Refining a nanobody against an archaeal acylphosphatase

We start with a nanobody that rests its CDR2 against a helix and the neighbouring strands of its target, an acylphosphatase from a Candidatus Woesearchaeota archaeon. Every structure and binding effect here is computed, and none is measured.

The target sequence: MQKRYRIIISGDVHGVFFRAFVQENAQQLGLKGWVKNVSNKSKKVEAIVEGDEDKIRLLVELCKKGPTSATVENIKAREEKYKGEFTDFSIHY

The starting nanobody: QLQLVESGGGLVQAGGSMRLSCAASRNIRNYSVGWHRQAPGKQRELVAKISGVLEYYADSVKGRFTISRDNTKNTVYLQMNSLKVEDTAVYYCAATPFGGSESYWGQGTQVTVSS

Here is the predicted structure of the unmutated complex.
Amino acid sequence: MQKRYRIIISGDVHGVFFRAFVQENAQQLGLKGWVKNVSNKSKKVEAIVEGDEDKIRLLVELCKKGPTSATVENIKAREEKYKGEFTDFSIHY
Amino acid sequence: QLQLVESGGGLVQAGGSMRLSCAASRNIRNYSVGWHRQAPGKQRELVAKISGVLEYYADSVKGRFTISRDNTKNTVYLQMNSLKVEDTAVYYCAATPFGGSESYWGQGTQVTVSS
């Protein structure tokens, strides 16, 4: 069943290829949406992810570890109304 | 078979708080667990769900209810704050295995909010 989640990842996650890590894994899982750094001053990455809920859950498990240089302190993921608005998974700046 | 037992219900004044517990007979790490409620004469509605880290809340309870899981006790909680009379219902816990469609249900616990 197609779902939509807003995911906030907190920790040492900027400047460590975290967004590329998210994009690559989301694409491999068939998920669509986007990922961005929240701001230069925050320690957060934000993603909107649409796709199969089981695959979204797997993406979040991968993000708990993250790329080698990252330290993930917390992940929050809250469901939103599915829109079906994405055709790929992109990095936003 | 997975068995679920709800507890923690009772009578509470409006504005008060209450925590419901859903105790499972086995590990529920690989289950999506939700709280549903049914008021007399109304259809049962999902109010909160937890699936791994993924959380859902109905609009009527956002900001007031929090779902959580204790990995060591096979238990899912529903913290209900700022309770309103319209939150009065029987609350049911339901669990669905990941990738599956069949749900296991508890028997429910009554929550009554008085003005």
């Amino acid at each position: 069943m197609q779902k939509r989640y807003r995911i906030i990842i907190s920790g040492d996650v900027h400047g460590v290829f975290f967004r590329a890590f998210v994009q690559e894994n989301a694409q491999q899982l068939g998920l669509k949406g986007w990922v961005k750094n929240v701001s230069n001053k925050s320690k957060k990455v934000e993603a909107i992810v649409e796709g199969d809920e089981d695959k979204i859950r797997l993406l979040v498990e991968l993000c708990k570890k993250g790329p080698t240089s990252a330290t993930v302190e917390n992940i929050k993921a809250r469901e939103e109304k599915y829109k079906g608005e994405f055709t790929d998974f992109s990095i936003h700046y | 078979q997975l068995q679920l037992v709800e507890s923690g219900g009772g009578l509470v004044q409006a504005g008060g708080s209450m925590r419901l517990s859903c105790a499972a007979s086995r590990n529920i790490r690989n289950y999506s667990v939700g709280w549903h409620r049914q008021a007399p004469g109304k259809q049962r509605e999902l109010v909160a769900k937890i699936s791994g880290v993924l959380e859902y809340y109905a609009d009527s309870v956002k900001g007031r209810f929090t779902i959580s899981r204790d990995n060591t006790k096979n238990t899912v909680y529903l913290q209900m704050n700022s309770l309103k009379v319209e939150d009065t219902a029987v609350y049911y816990c339901a669990a669905t295995p990941f990738g599956g469609s069949e749900s296991y249900w508890g028997q429910g616990t009554q929550v009554t909010v008085s003005s």

Numbering runs sequentially along each chain, with no antibody scheme. The binder's E55 makes backbone hydrogen bonds with target A77 and E79, and a salt bridge with R78. Beside it, binder L54 lies against target Y5, I56 and R57, and binder V53 against target V60 and I75. The binder's Y56 and Y57 rest on target E79 and R78, respectively. Target R57 has a hydrogen bond with binder S51 and also meets F98 from CDR3. Binder K49 pairs with target E53, while sitting near the like charge of target K3.

This design is our first reference. Each variant is built on the reference and compared with it, and one that ranks higher takes its place.

1. We begin in CDR3 with G99L, which is predicted to bind far worse. The glycine only grazes target D54, and with leucine the model finds no convincing placement for the nanobody. So faint a contact does not explain the loss, although the loop may need glycine's small size or backbone freedom.

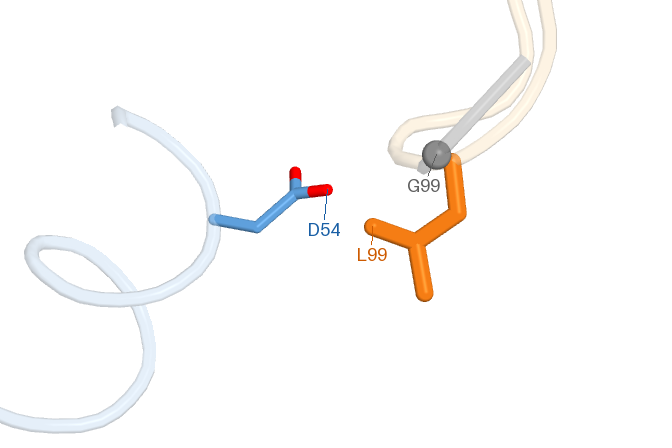
G99L near target D54, overlaid on the earlier pose, with the old side chain gray, the new one orange and the target's residues blue. Here and below, any dashes link polar atoms that lie close in one sampled model; only those that persist from model to model count as bonds in the text.

2. With E55F, the nanobody is much less likely to bind, by the model, and its position becomes uncertain. The glutamate pairs its backbone with target A77 and E79 and its charge with R78. Phenylalanine cannot form that salt bridge, so one reading is that this design depends on having an acid beside R78.

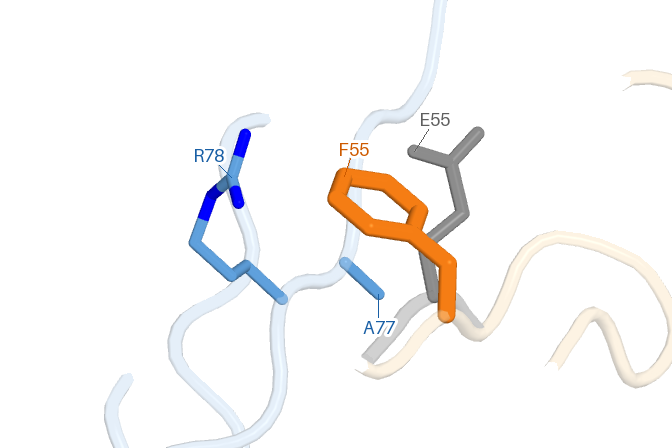
E55F, shown with target A77 and R78.

3. Y57E ranks higher. Where the tyrosine simply leans on target R78, the glutamate forms a salt bridge with it, and binder K49 gains a salt bridge with target E79. Matching the charges along this strand appears to be worth more than the aromatic contact. Y57E goes into the reference.

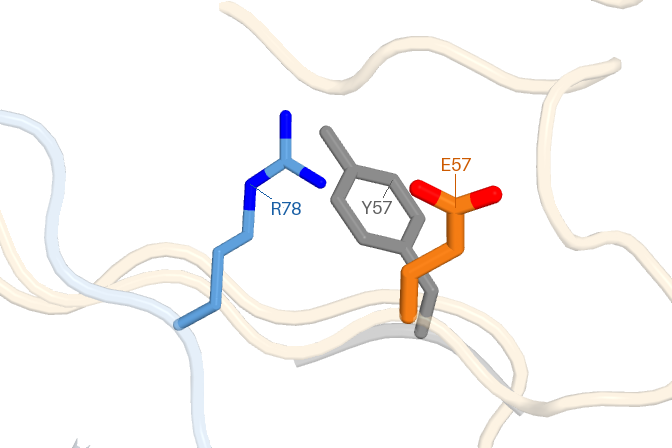
Y57E beside target R78.

4. The pair E57Y/F98Y is expected to reduce affinity. Returning to tyrosine trades the salt bridge with target R78 for packing, and binder K49 loses its link to target E79. At binder position 98, either ring lies against target R57. Undoing the previous gain is a plausible cause, but we have no view of F98Y alone. We keep neither mutation.

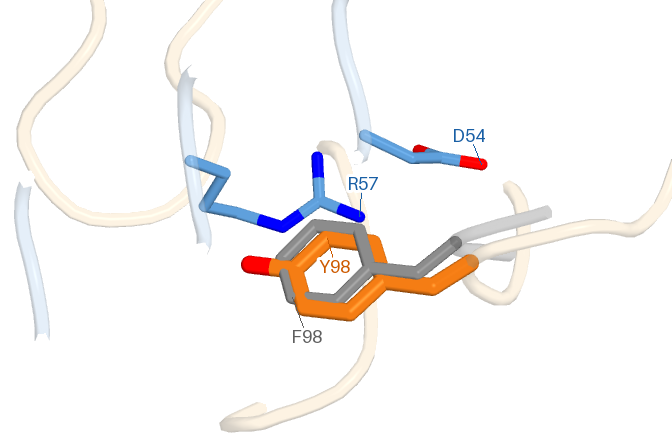
F98Y with target D54 and R57.

5. L54R/F98W is predicted to diminish binding sharply, and it yields no reliable complex. In the reference, binder L54 nestles against target Y5, I56 and R57, and binder F98 touches that same arginine. A positive charge could be unwelcome in this largely hydrophobic spot, or tryptophan could be too bulky. We cannot separate the two.

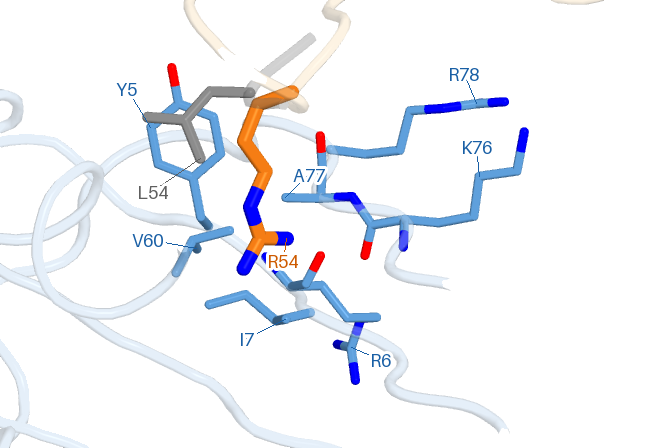
L54R overlaid on the earlier pose, among target Y5, R6, I7, V60, K76, A77 and R78.

6. Next is V53E, which is expected to enhance affinity. The valine touches target V60 and I75. The glutamate keeps the contact with V60 and reaches target K64, lying along it and forming a salt bridge. It also comes near the negative charge of target E61, but the attraction seems to outweigh that cost. The reference now carries V53E/Y57E.

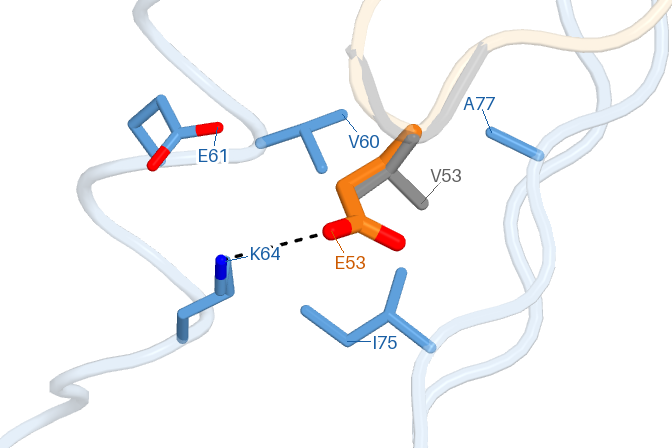
V53E with target V60, E61, K64, I75 and A77.

7. On this new background, E55F ranks about level with the reference. The backbone hydrogen bonds to target A77 and E79 persist, and the ring lies across K76, A77 and R78. Compare variant 2, where the same mutation is so costly. Here binder E55 has no salt bridge to give up, and binder E57 pairs with target R78, which probably frees position 55 to change. The reference stays as it is.

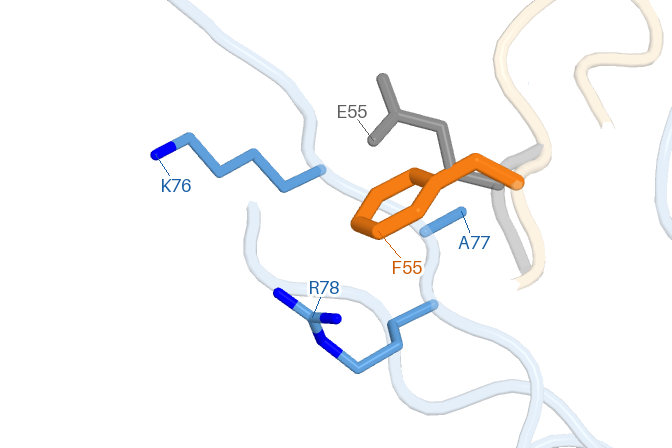
E55F alongside target K76, A77 and R78.

8. S51E/E53H ranks far lower, and the model cannot place it with confidence. The mutations remove both the serine that hydrogen-bonds to target R57 and the glutamate that pairs with target K64. Histidine, mostly neutral, would be a poor substitute for that acid, and glutamate may be too long for position 51. Either or both could be responsible.

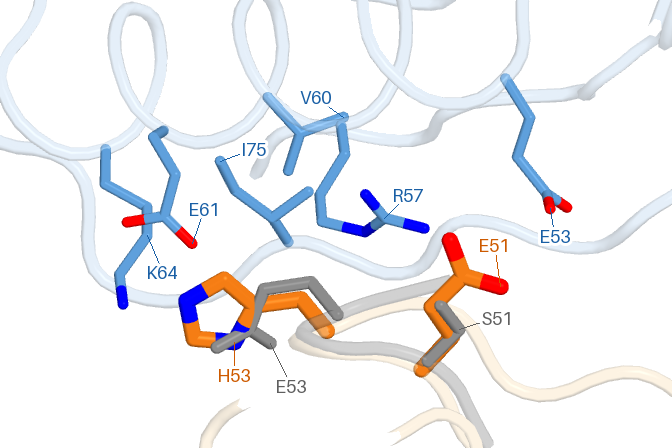
S51E/E53H overlaid on the earlier pose, with target E53, R57, V60, E61, K64 and I75.

9. Together, L54M/E55F are predicted to boost binding. Methionine keeps leucine's contacts with target Y5, I56 and R57 and extends to V60 and A77. Binder F55 preserves the backbone pairing and rests on target A77 and R78. Nearby, binder E53 shifts from target V60 to I75 and gains a backbone hydrogen bond with A77, while binder K49 loses its salt bridge to the target's own E53. Since E55F alone is neutral in variant 7, the gain probably comes from the flexible methionine fitting more fully, perhaps with help from the ring. Both mutations enter the reference.

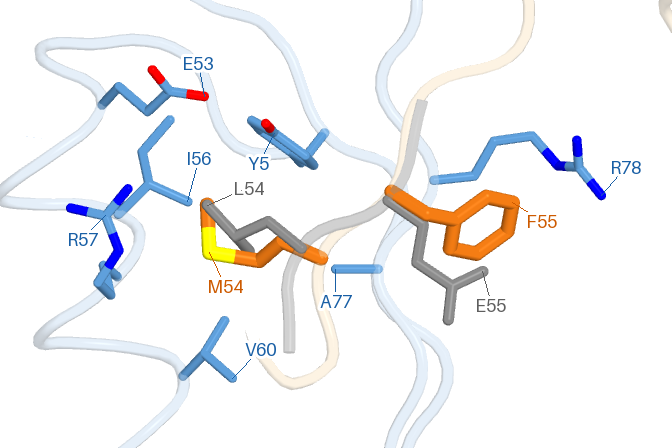
L54M/E55F among target Y5, E53, I56, R57, V60, A77 and R78.

10. F55Y/Y56P makes the nanobody far less likely to bind, by the model, leaving no trustworthy arrangement to inspect. In the reference, binder F55 pairs with the target strand and binder Y56 rests on target E79. Proline restricts the backbone and lacks an amide hydrogen, so it may distort the pairing next door, though the new hydroxyl at 55 could also contribute.

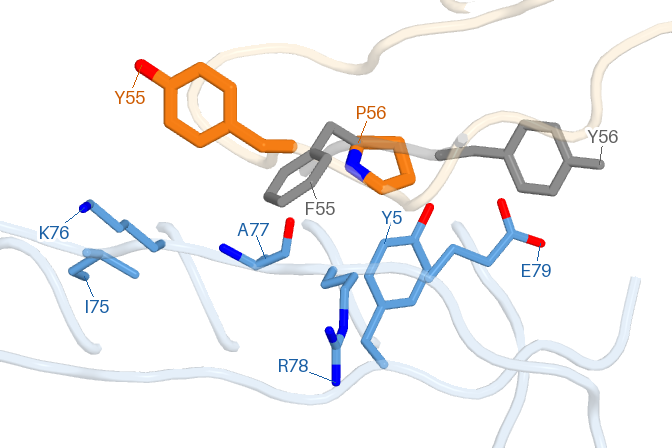
F55Y/Y56P with target Y5 and the stretch from I75 to E79.

11. E53I is predicted to bind worse. Isoleucine touches target V60, K64 and I75, so there is still packing here. What disappears is the salt bridge with K64, along with the backbone hydrogen bond to target A77. Hydrophobic contact apparently does not repay those losses, and the glutamate stays.

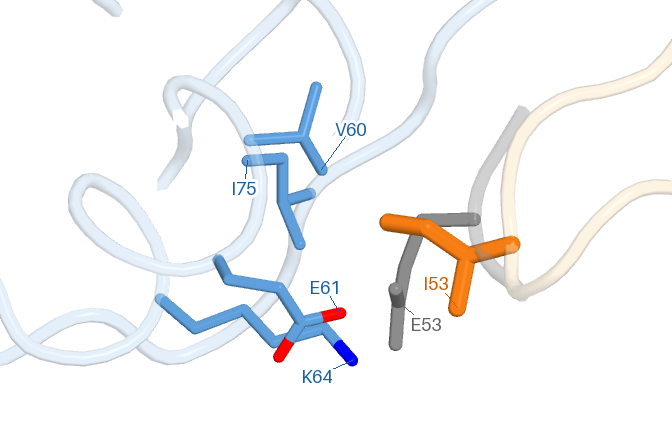
E53I with target V60, E61, K64 and I75.

12. M54H is expected to reduce affinity severely. Methionine sits among target Y5, I56, R57, V60 and A77, whereas the histidine variant has no dependable modelled position. A rigid, polar ring is presumably a poor match for a mostly nonpolar recess that a flexible chain can follow.

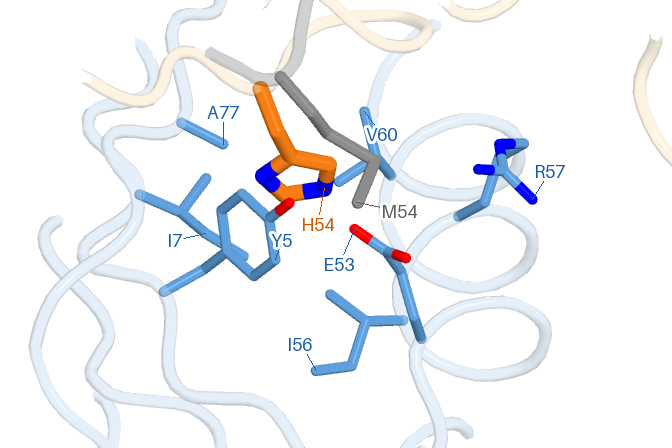
M54H overlaid on the earlier pose, with target Y5, I7, E53, I56, R57, V60 and A77.

13. With S51T/Y56S, the design ranks lower. Threonine only brushes target R57, where the original serine makes a hydrogen bond. The new serine at 56 stays in contact with target E79 and hydrogen-bonds to it, and binder K49 regains its salt bridge with target E53. Notice that added polar contacts need not bring a net gain. The cost may lie in the lost bond at 51, the lost ring at 56, or both.

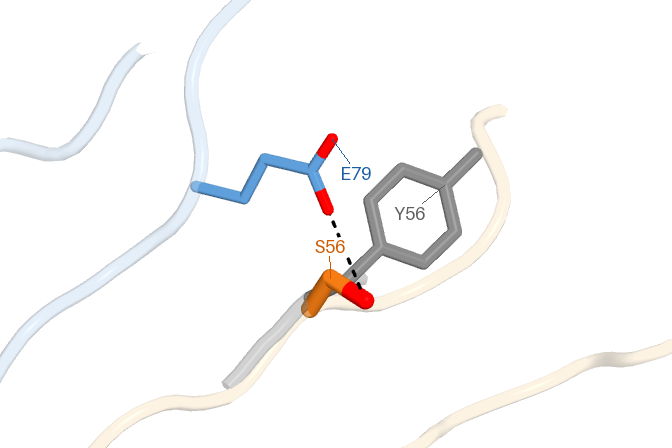
Y56S beside target E79.

14. For S51P, the prediction is much worse binding, with no clear docking geometry. Proline has no hydroxyl to replace serine's hydrogen bond to target R57. It may also bend the backbone leading into binder residues 53 to 55, so we cannot assign the whole loss to that bond.

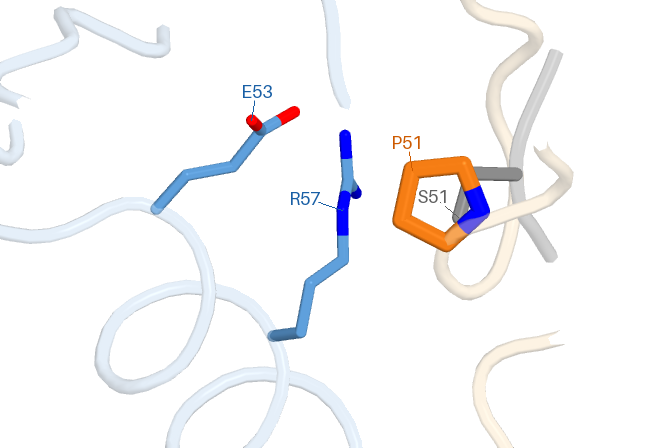
S51P with target E53 and R57.

15. E57D leaves predicted binding essentially unchanged. The shorter acid still forms the salt bridge with target R78, while binder K62 now comes near that arginine's like charge. Charge seems to matter more than reach at this position. The reference retains its glutamate.

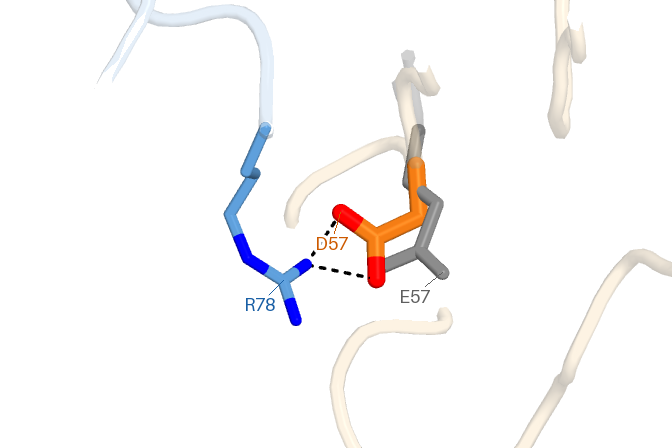
E57D beside target R78.

16. E53L is predicted to diminish binding. Leucine lies against target V60 and K64, but gives up the salt bridge to K64, the contact with I75 and the backbone bond to A77. Binder K49 recovers its pairing with target E53, evidently without making up the difference. As with isoleucine, the result suggests that binder position 53 is better served by an acid.

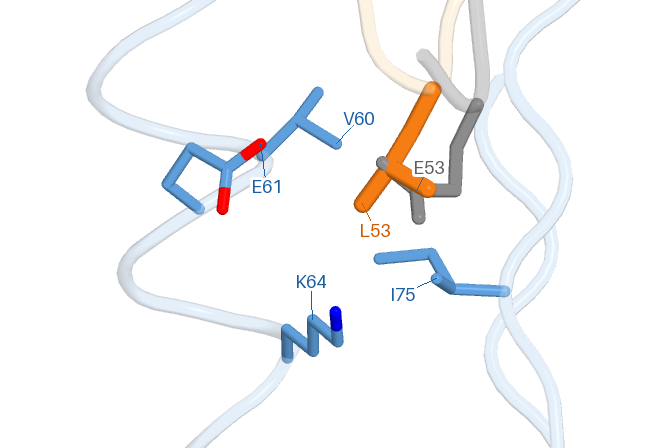
E53L with target V60, E61, K64 and I75.

17. M54Y ranks far below the reference, and the model offers no credible complex. Tyrosine is probably too broad and stiff for the space methionine occupies among target Y5, I56, R57, V60 and A77. That reading also fits the histidine result, and methionine stays.

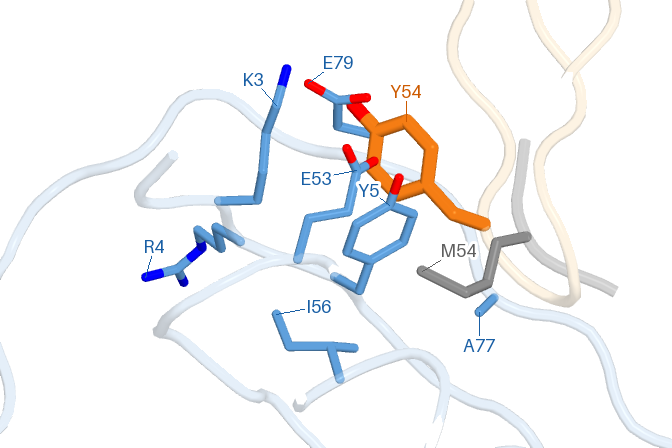
M54Y overlaid on the earlier pose, with target K3, R4, Y5, E53, I56, A77 and E79.

The best design overall is variant 9, which carries V53E/L54M/E55F/Y57E, all in CDR2. It ranks far higher than the starting nanobody, although confidence in its modelled interface is only moderate.

Its sequence: QLQLVESGGGLVQAGGSMRLSCAASRNIRNYSVGWHRQAPGKQRELVAKISGEMFYEADSVKGRFTISRDNTKNTVYLQMNSLKVEDTAVYYCAATPFGGSESYWGQGTQVTVSS

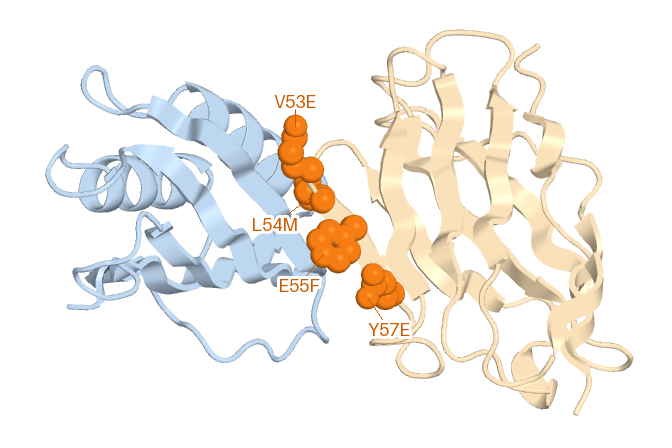
The whole final complex, with the target pale blue, the binder pale orange and the side chains that differ from the start as orange spheres.

So what does this target want from a binder? The predictions favor a CDR2 that runs along the target's strand, with the backbone at binder positions 53 and 55 bonded to target A77, and at 55 to E79 as well. Between them, position 54 does best with a flexible, nonpolar side chain, methionine, reaching toward target Y5, I56 and V60. On either side, the predictions favor acids: glutamate at 53 for target K64, and glutamate or aspartate at 57 for target R78. With those acids in place, position 55 accepts phenylalanine.

They also favor keeping the binder's S51 for its hydrogen bond to target R57, and leaving its G99 alone. Binder Y56 and F98 supply aromatic contacts, though neither is tested in isolation. The changes to avoid, by the model, are polar rings at 54, aliphatic side chains in place of the acid at 53, proline at 51, and leaving target R78 without an acidic partner. Arginine at 54 and proline at 56 are suspect too, on the weaker evidence of paired mutations.